Side chains in a minibinder against a carboxymuconolactone decarboxylase family protein

The target is a carboxymuconolactone decarboxylase family protein from Methanomassiliicoccales.

Target sequence: MTDTMEPIEENEQDSVVKERLEKIRKVYGFTPLVSEVLSERGDIFIPFTDLTASVFFRPKHLDQKTVELAAISSAAALASEHCLGVHIEQAKSLGVTEEEIFEAMMVGSMMSMNRSQSIAFRKFKDSRSREE

Starting binder: SIDLFENPEILNAIDDAAKKIQKAAKTDPAEAKRVLQAFFDGLAGKSQEVKHWMAYTLKNRLKYFRKGASPEVKGNVDPIIAEIDAYIAEVKAQ

Modelled complex:
Amino acid sequence: MTDTMEPIEENEQDSVVKERLEKIRKVYGFTPLVSEVLSERGDIFIPFTDLTASVFFRPKHLDQKTVELAAISSAAALASEHCLGVHIEQAKSLGVTEEEIFEAMMVGSMMSMNRSQSIAFRKFKDSRSREE
Amino acid sequence: SIDLFENPEILNAIDDAAKKIQKAAKTDPAEAKRVLQAFFDGLAGKSQEVKHWMAYTLKNRLKYFRKGASPEVKGNVDPIIAEIDAYIAEVKAQ
Repeated sequence: MTDTMEPIEENEQDSVVKERLEKIRKVYGFTPLVSEVLSERGDIFIPFTDLTASVFFRPKHLDQKTVELAAISSAAALASEHCLGVHIEQAKSLGVTEEEIFEAMMVGSMMSMNRSQSIAFRKFKDSRSREE
Repeated sequence: SIDLFENPEILNAIDDAAKKIQKAAKTDPAEAKRVLQAFFDGLAGKSQEVKHWMAYTLKNRLKYFRKGASPEVKGNVDPIIAEIDAYIAEVKAQ
């Protein structure tokens, strides 16, 4: 068996990787860093983009605006600057208003703040109980 | 809902328009305007959601291209972006 027989599978993978990158660029207007780096591993990138499409492009129950608002809220809670920027622009392209986006960011920010407060306030209460 | 993100006709129409405008913006701004008008004409009869998404997505392609462009090319692209914003505003008013 020669190298030409082995590269057929790699060549097909490379073709699919190029196709997936072009689709991503056409949807978002640029290639996100995560996609650029993951595409170096076609064996990882291809199933990753299948998962991404299933979650973000083809939701069965949420509409697209709701998916993007959920992504914005989640990215705000995680303090994920890049994901937040991408999903804000996607939401706007779908006609989500800046007011709606602001409220989604606040929901996510509240979750992050509540997590921090829960830890801090438990320690505070523990300290007060020991003194009494 | 979702045909937008995986519809080749929609994605290719945006990509073709973006590439032609980007090329024309370097030396032929009148051609860039003609390409934009043809893109808008191709949106006739589409739903408000599709018109909005396609126009906004084209705008984002051009805004990204603009970031690395010379002042002259920026000067040629900015009117195109302004026309897209006006189109989006008209679509939202319908």

Nothing here is measured: every structure and every effect on binding is a computed prediction.

1. Is the binder variant with Y56→Q and Y64→W, both in helix 3, worth synthesizing for tighter binding? Result: No, it is predicted to bind far worse, and the start remains the running best. Originally, binder Y56 hydrogen-bonds to target E89 and rests against K92 and S93, while binder Y64 lies against target F30. The variant cannot be placed reliably on the target, so the lost ring at 56, the larger ring at 64, or both may be responsible.

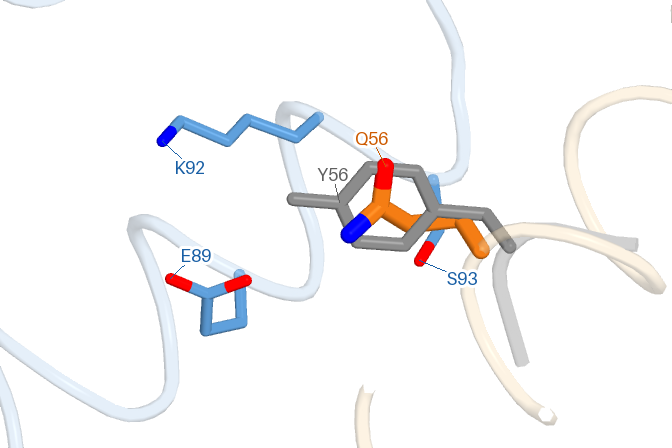
Y56→Q, with the old side chain gray, the new one orange, and target E89, K92 and S93 blue. Here and below, any dashes link polar atoms that lie close in one sampled model; some don't hold up in repeat predictions, and the text doesn't count them.

2. Could F5→Y in the opening loop and N60→R in helix 3 give the binder a tighter hold? Result: No, the predicted hold stays similar, and neither is kept. Y5 retains the ring's contacts with target V27, F57, Q64 and L94 and adds a hydrogen bond to Q90. R60 trades a bond to target E89 for bonds to Q90 and the backbone of Y28 and V86. Extra hydrogen bonds need not help, perhaps because polar groups must shed water to form them.

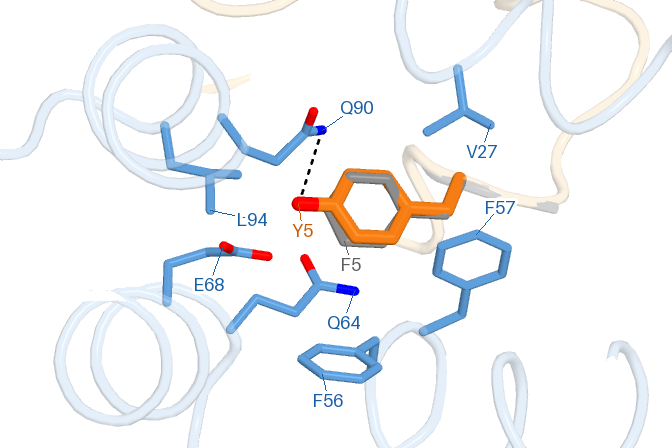
F5→Y among target V27, F57, Q64, Q90 and L94.

3. True or false: the loop replacements I2→E and F5→Y would cost the binder some binding. Result: False; predicted binding is retained, and the start stays the running best. I2 only grazes target Q64, and E2 finds no lasting partner. Y5 again bonds to target Q90, this time without touching L94.

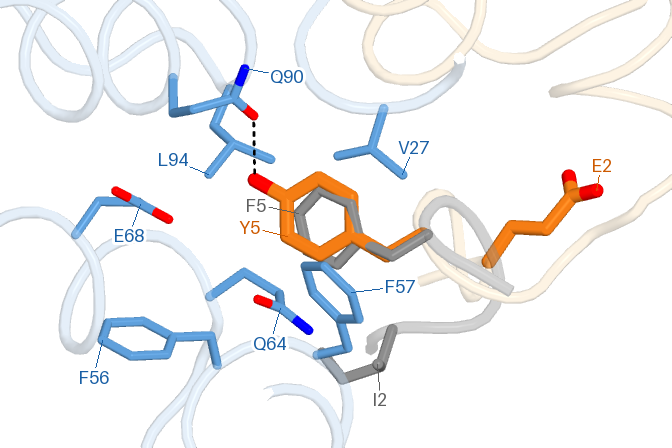
F5→Y and I2→E, shown with target V27, F57, Q64 and Q90.

4. Is a variant combining F5→Y with R61→H and Y64→H in helix 3 worth making? Result: Yes, it is predicted to bind far better and becomes the running best. R61 sat near target R25, positive against positive. The shorter, mostly neutral H61 avoids that pairing, keeps touching target G29, and leans on K26 while bonding to its backbone. H64 stays against target F30, Y5 stays against target V27, F57 and Q64, and binder K63 gains a salt bridge to target E89. Since earlier variants with F5→Y change little, the histidines probably matter most, though neither is tested alone.

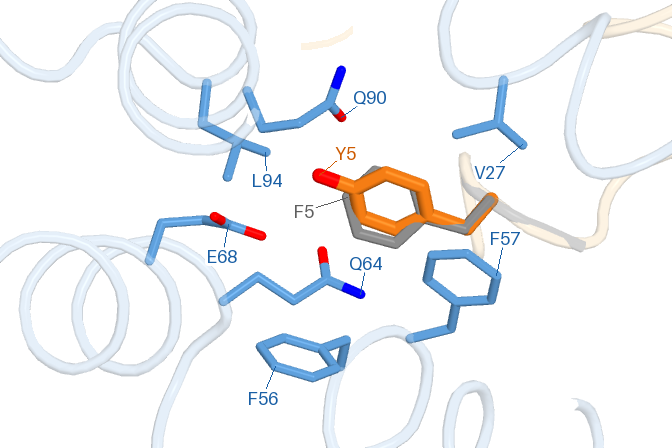
F5→Y beside target V27, F57 and Q64.

5. Could Y5→V in the loop and T57→S in helix 3 tighten the hold? Result: No, the modelled hold is looser, so both are dropped. V5 touches the same target residues as Y5, but a small branched side chain probably fills the site less well than a ring. Binder position 57 makes only glancing contact either way, and binder W53 loses its hydrogen bond to target S93.

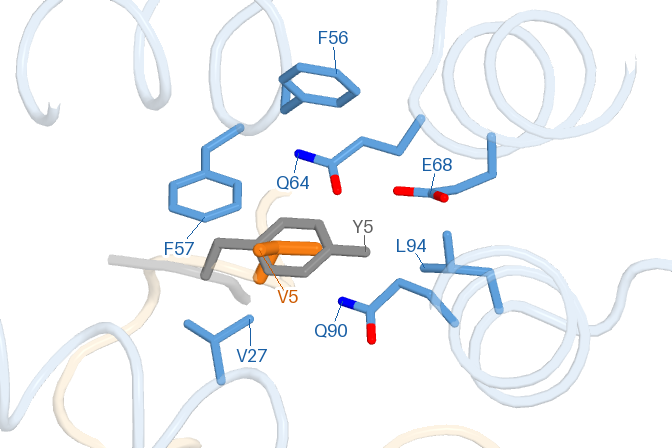
Y5→V with target V27, F57 and Q64.

6. True or false: Y5→W, H61→R and H64→M together would cost binding. Result: True, the predicted loss is large, and the running best stands. Bulky W5 leaves target V27 and Q64 for a patch that includes R20, K23 and I24, suggesting a poor fit at the old site. R61 loses the backbone bond to target K26 and again faces R25, while M64 touches target G29 and F30. Despite some new contacts elsewhere, salt bridges from binder E6 to target K23 and from binder K63 to target E89 disappear.

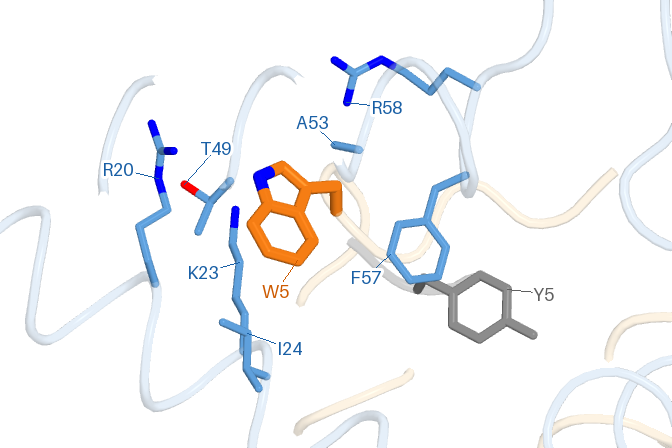
Y5→W, with the old binder laid onto the new pose, near target R20, K23, I24 and F57.

7. Is the variant with Y5→R in the loop and E83→V in helix 4 worth synthesizing? Result: Probably not; predicted binding looks unchanged, and it is set aside. R5 still lies against target V27 and F57, and it forms a salt bridge to E68 and hydrogen bonds to Q90 and the F56 backbone. These polar contacts may offset the missing ring. Binder position 83 has no stable contact before or after.

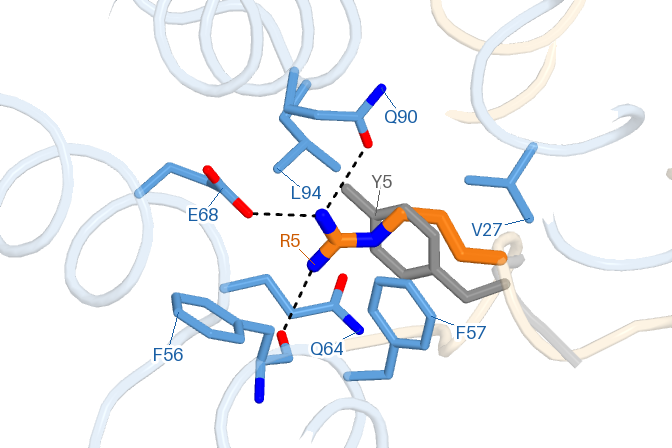
Y5→R among target V27, F56, F57, E68 and Q90.

8. Could D3→N in the loop and N12→D in helix 1 give a firmer grip? Result: Yes, the computed hold is tighter, and both join the running best. Where D3 only brushed target F57, N3 hydrogen-bonds to that residue's backbone and to Q64. D12 turns a hydrogen bond with target K26 into a salt bridge, a sensible match for this positively charged stretch. Either replacement could account for the gain.

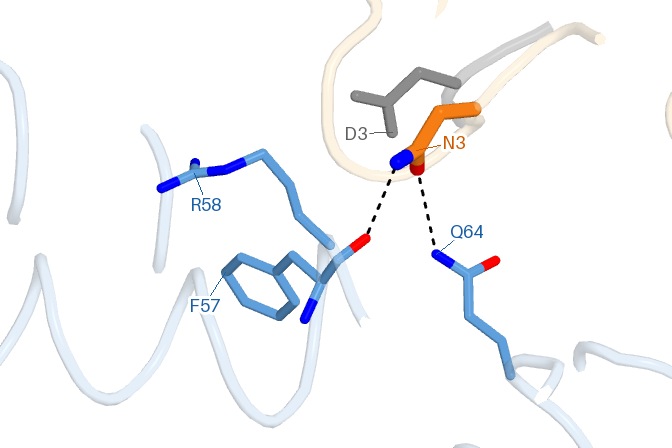
D3→N beside target F57, R58 and Q64.

9. True or false: L11→G and K19→R, both in helix 1, would weaken binding. Result: True, predicted binding falls sharply, and neither is kept. L11 nestles against target K26 and V27, whereas glycine hardly reaches K26 and tends to destabilize helices. R19 gains a salt bridge to target E22 but, like K19, remains near the positive target R25. Binder N3 and Y5 also lose hydrogen bonds to target Q64 and Q90, respectively.

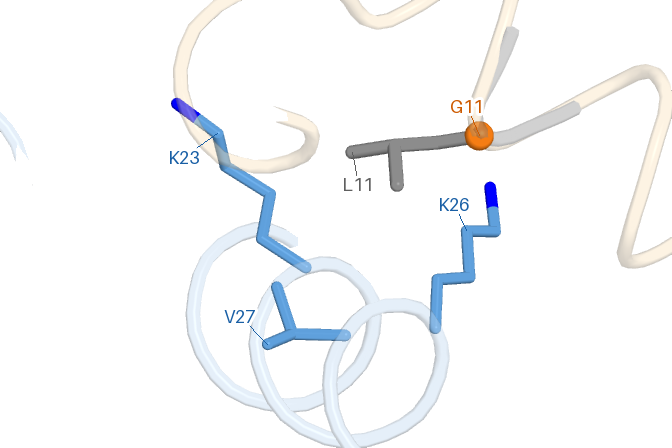
L11→G opposite target K23, K26 and V27.

10. Is it worth making L11→I and K19→H in helix 1 together with Y56→R in helix 3? Result: No, this variant is expected to bind worse and is discarded. I11 keeps leucine's partners, and H19 has no stable target contact. R56 forms a salt bridge with target E89 but brings positive charge close to K92. Binder H52 and W53 both lose hydrogen bonds to target S93, with H52 switching to the target K92 backbone, so the disturbance may outweigh the new bridge.

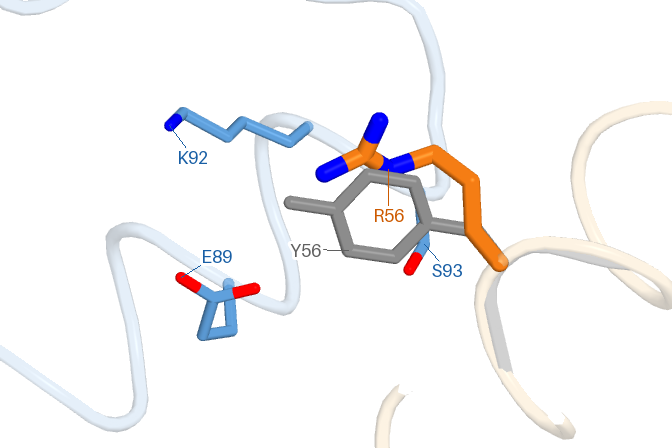
Y56→R with target E89, K92 and S93.

11. Could D12→E and D15→E in helix 1, plus H52→Q in helix 3, tighten the hold? Result: No, the predicted hold loosens, leaving the running best unchanged. E12 keeps the salt bridge to target K26, and E15 bridges both R25 and K26 where D15 bridged only R25. Q52 bonds to the target K92 backbone, giving up histidine's packing and backbone bond at S93. That loss, or the greater flexibility of the glutamates, may explain the decline.

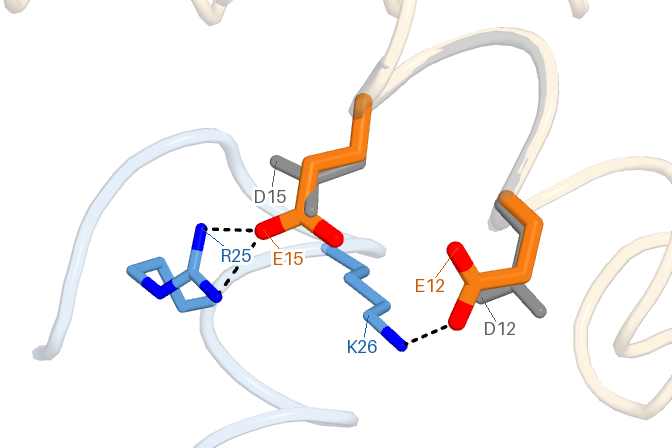
D15→E and D12→E facing target R25 and K26.

12. True or false: W53→Y and H61→R in helix 3 would cost some binding. Result: True, binding is predicted to drop, and both are left behind. Y53 still touches target S93 and L94 but lacks tryptophan's hydrogen bond to S93. R61 bonds to the backbone of target K26 and V27, yet no longer rests on K26. Binder H52 also loses its bond to target S93, and binder E6 its bridge to target R58. Repulsion from target R25 is not evident here, so charge may be only part of the story at binder position 61.

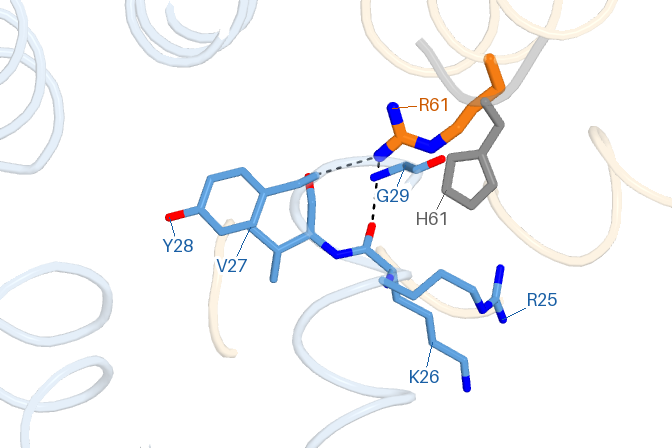
H61→R along target R25, K26, V27 and G29.

13. Is a variant with L11→K and D12→G in helix 1 and H64→S in helix 3 worth synthesizing? Result: No, it is predicted to bind far worse and is not kept. No dependable binding geometry emerges, so its contacts are unknown. It removes the leucine against target K26 and V27, the acid paired with K26, and the ring against F30, plausibly too many supports at once.

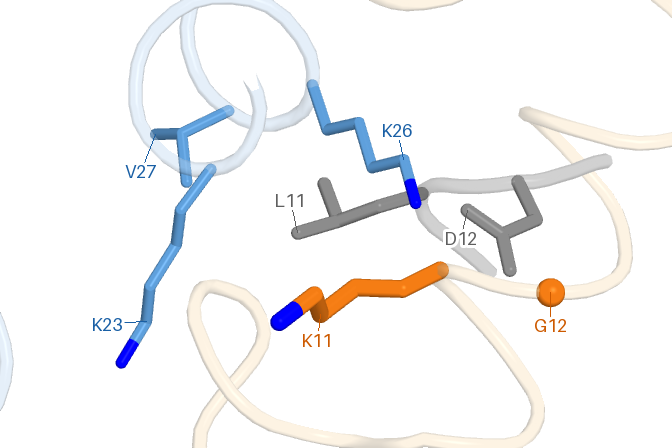
L11→K and D12→G with target K23, K26 and V27.

14. Could Y56→R, T57→V and N60→D, all in helix 3, strengthen the hold? Result: No, the modelled hold is much looser, and the running best stays. R56 touches target E89 and Q90 and bonds to S93, but loses tyrosine's bond to E89. Binder positions 57 and 60 still only skim the target, though D60 may put unwelcome negative charge in the region of target E89. Binder N3, Y5 and H52 also lose hydrogen bonds.

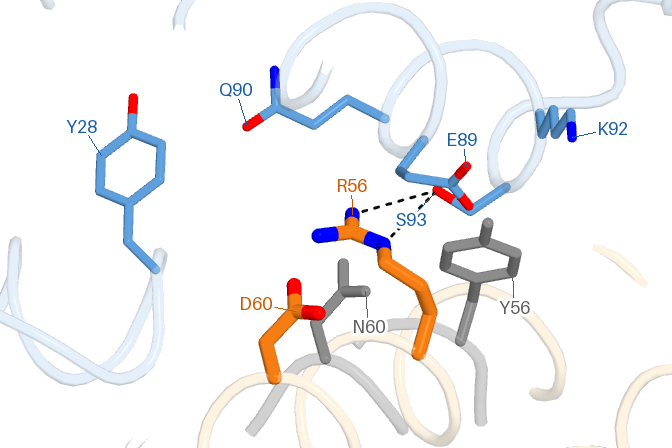
Y56→R and N60→D near target Y28, E89, Q90 and S93.

15. True or false: K33→A in helix 2, with N60→T and H64→Y in helix 3, would cost binding. Result: True, predicted binding declines, and none is carried forward. Binder position 33 has no stable target contact, position 60 remains marginal, and Y64 meets target F30 as H64 does. The contacts do not explain this loss.

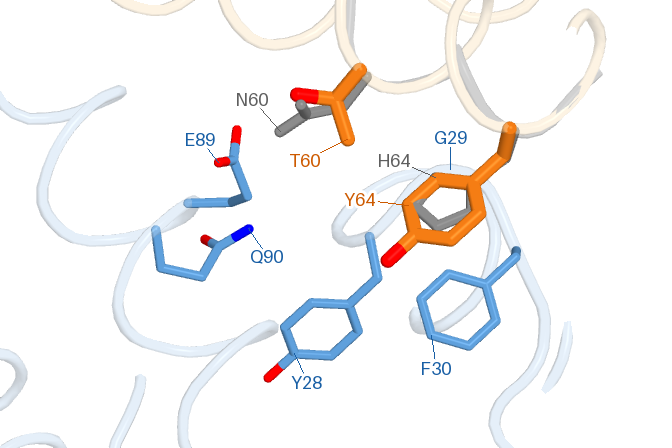
H64→Y and N60→T with target Y28, F30 and E89.

16. Is the pairing of D15→E in helix 1 and K63→Y in helix 3 worth making? Result: No, it is expected to bind worse, so the running best holds. E15 again bridges target R25 and K26, but Y63 has no lasting partner, whereas K63 paired with target E89. Losing that salt bridge is a plausible cause, although E15 appears only in weaker variants and may contribute.

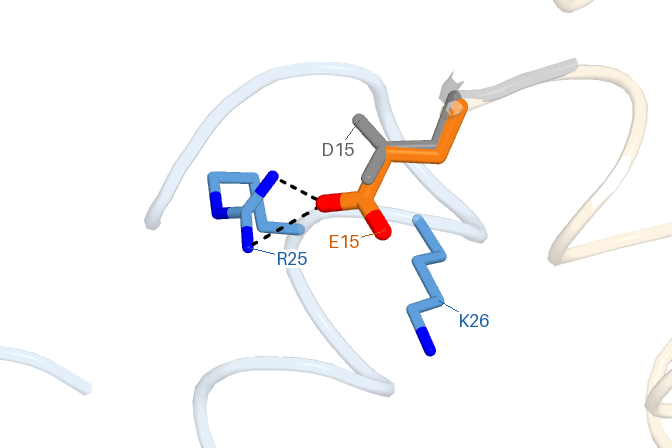
D15→E beside target R25 and K26.

The best design overall comes from step 8. It carries D3→N, F5→Y, N12→D, R61→H and Y64→H, has a confidently modelled interface, and is predicted to bind far better than the start.

Final binder: SINLYENPEILDAIDDAAKKIQKAAKTDPAEAKRVLQAFFDGLAGKSQEVKHWMAYTLKNHLKHFRKGASPEVKGNVDPIIAEIDAYIAEVKAQ

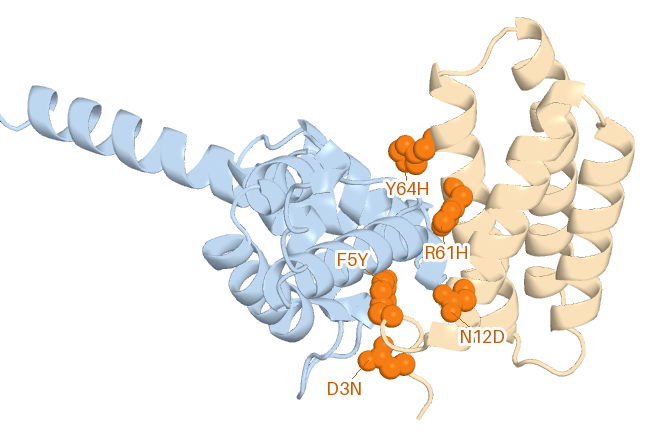
The whole final complex, with the target pale blue, the binder pale orange, and side chains that differ from the start as orange spheres.

What does this target want from a binder? Every step combines replacements, so preferences at single positions are inferences. In the binder's opening loop, the predictions favor an amide at 3 for target F57 and Q64, and a medium-sized ring at 5 against target V27 and F57, although arginine is tolerated there. Binder E6, never varied, pairs with target K23 and R58. In helix 1, they favor leucine at 11 against target K26 and V27, with short acids at 12 and 15 for target K26 and R25.

In helix 3, the predictions favor rings that also form hydrogen bonds: binder H52, W53 and Y56 around target S93, and binder H61 at the target K26 backbone. Binder H64 against target F30 and a positive side chain at binder position 63 for target E89 complete the surface. They disfavor variants with valine or tryptophan at binder position 5, glycine or lysine at 11, or arginine at 56 or 61, as well as those that disrupt the hydrogen bonds around target S93.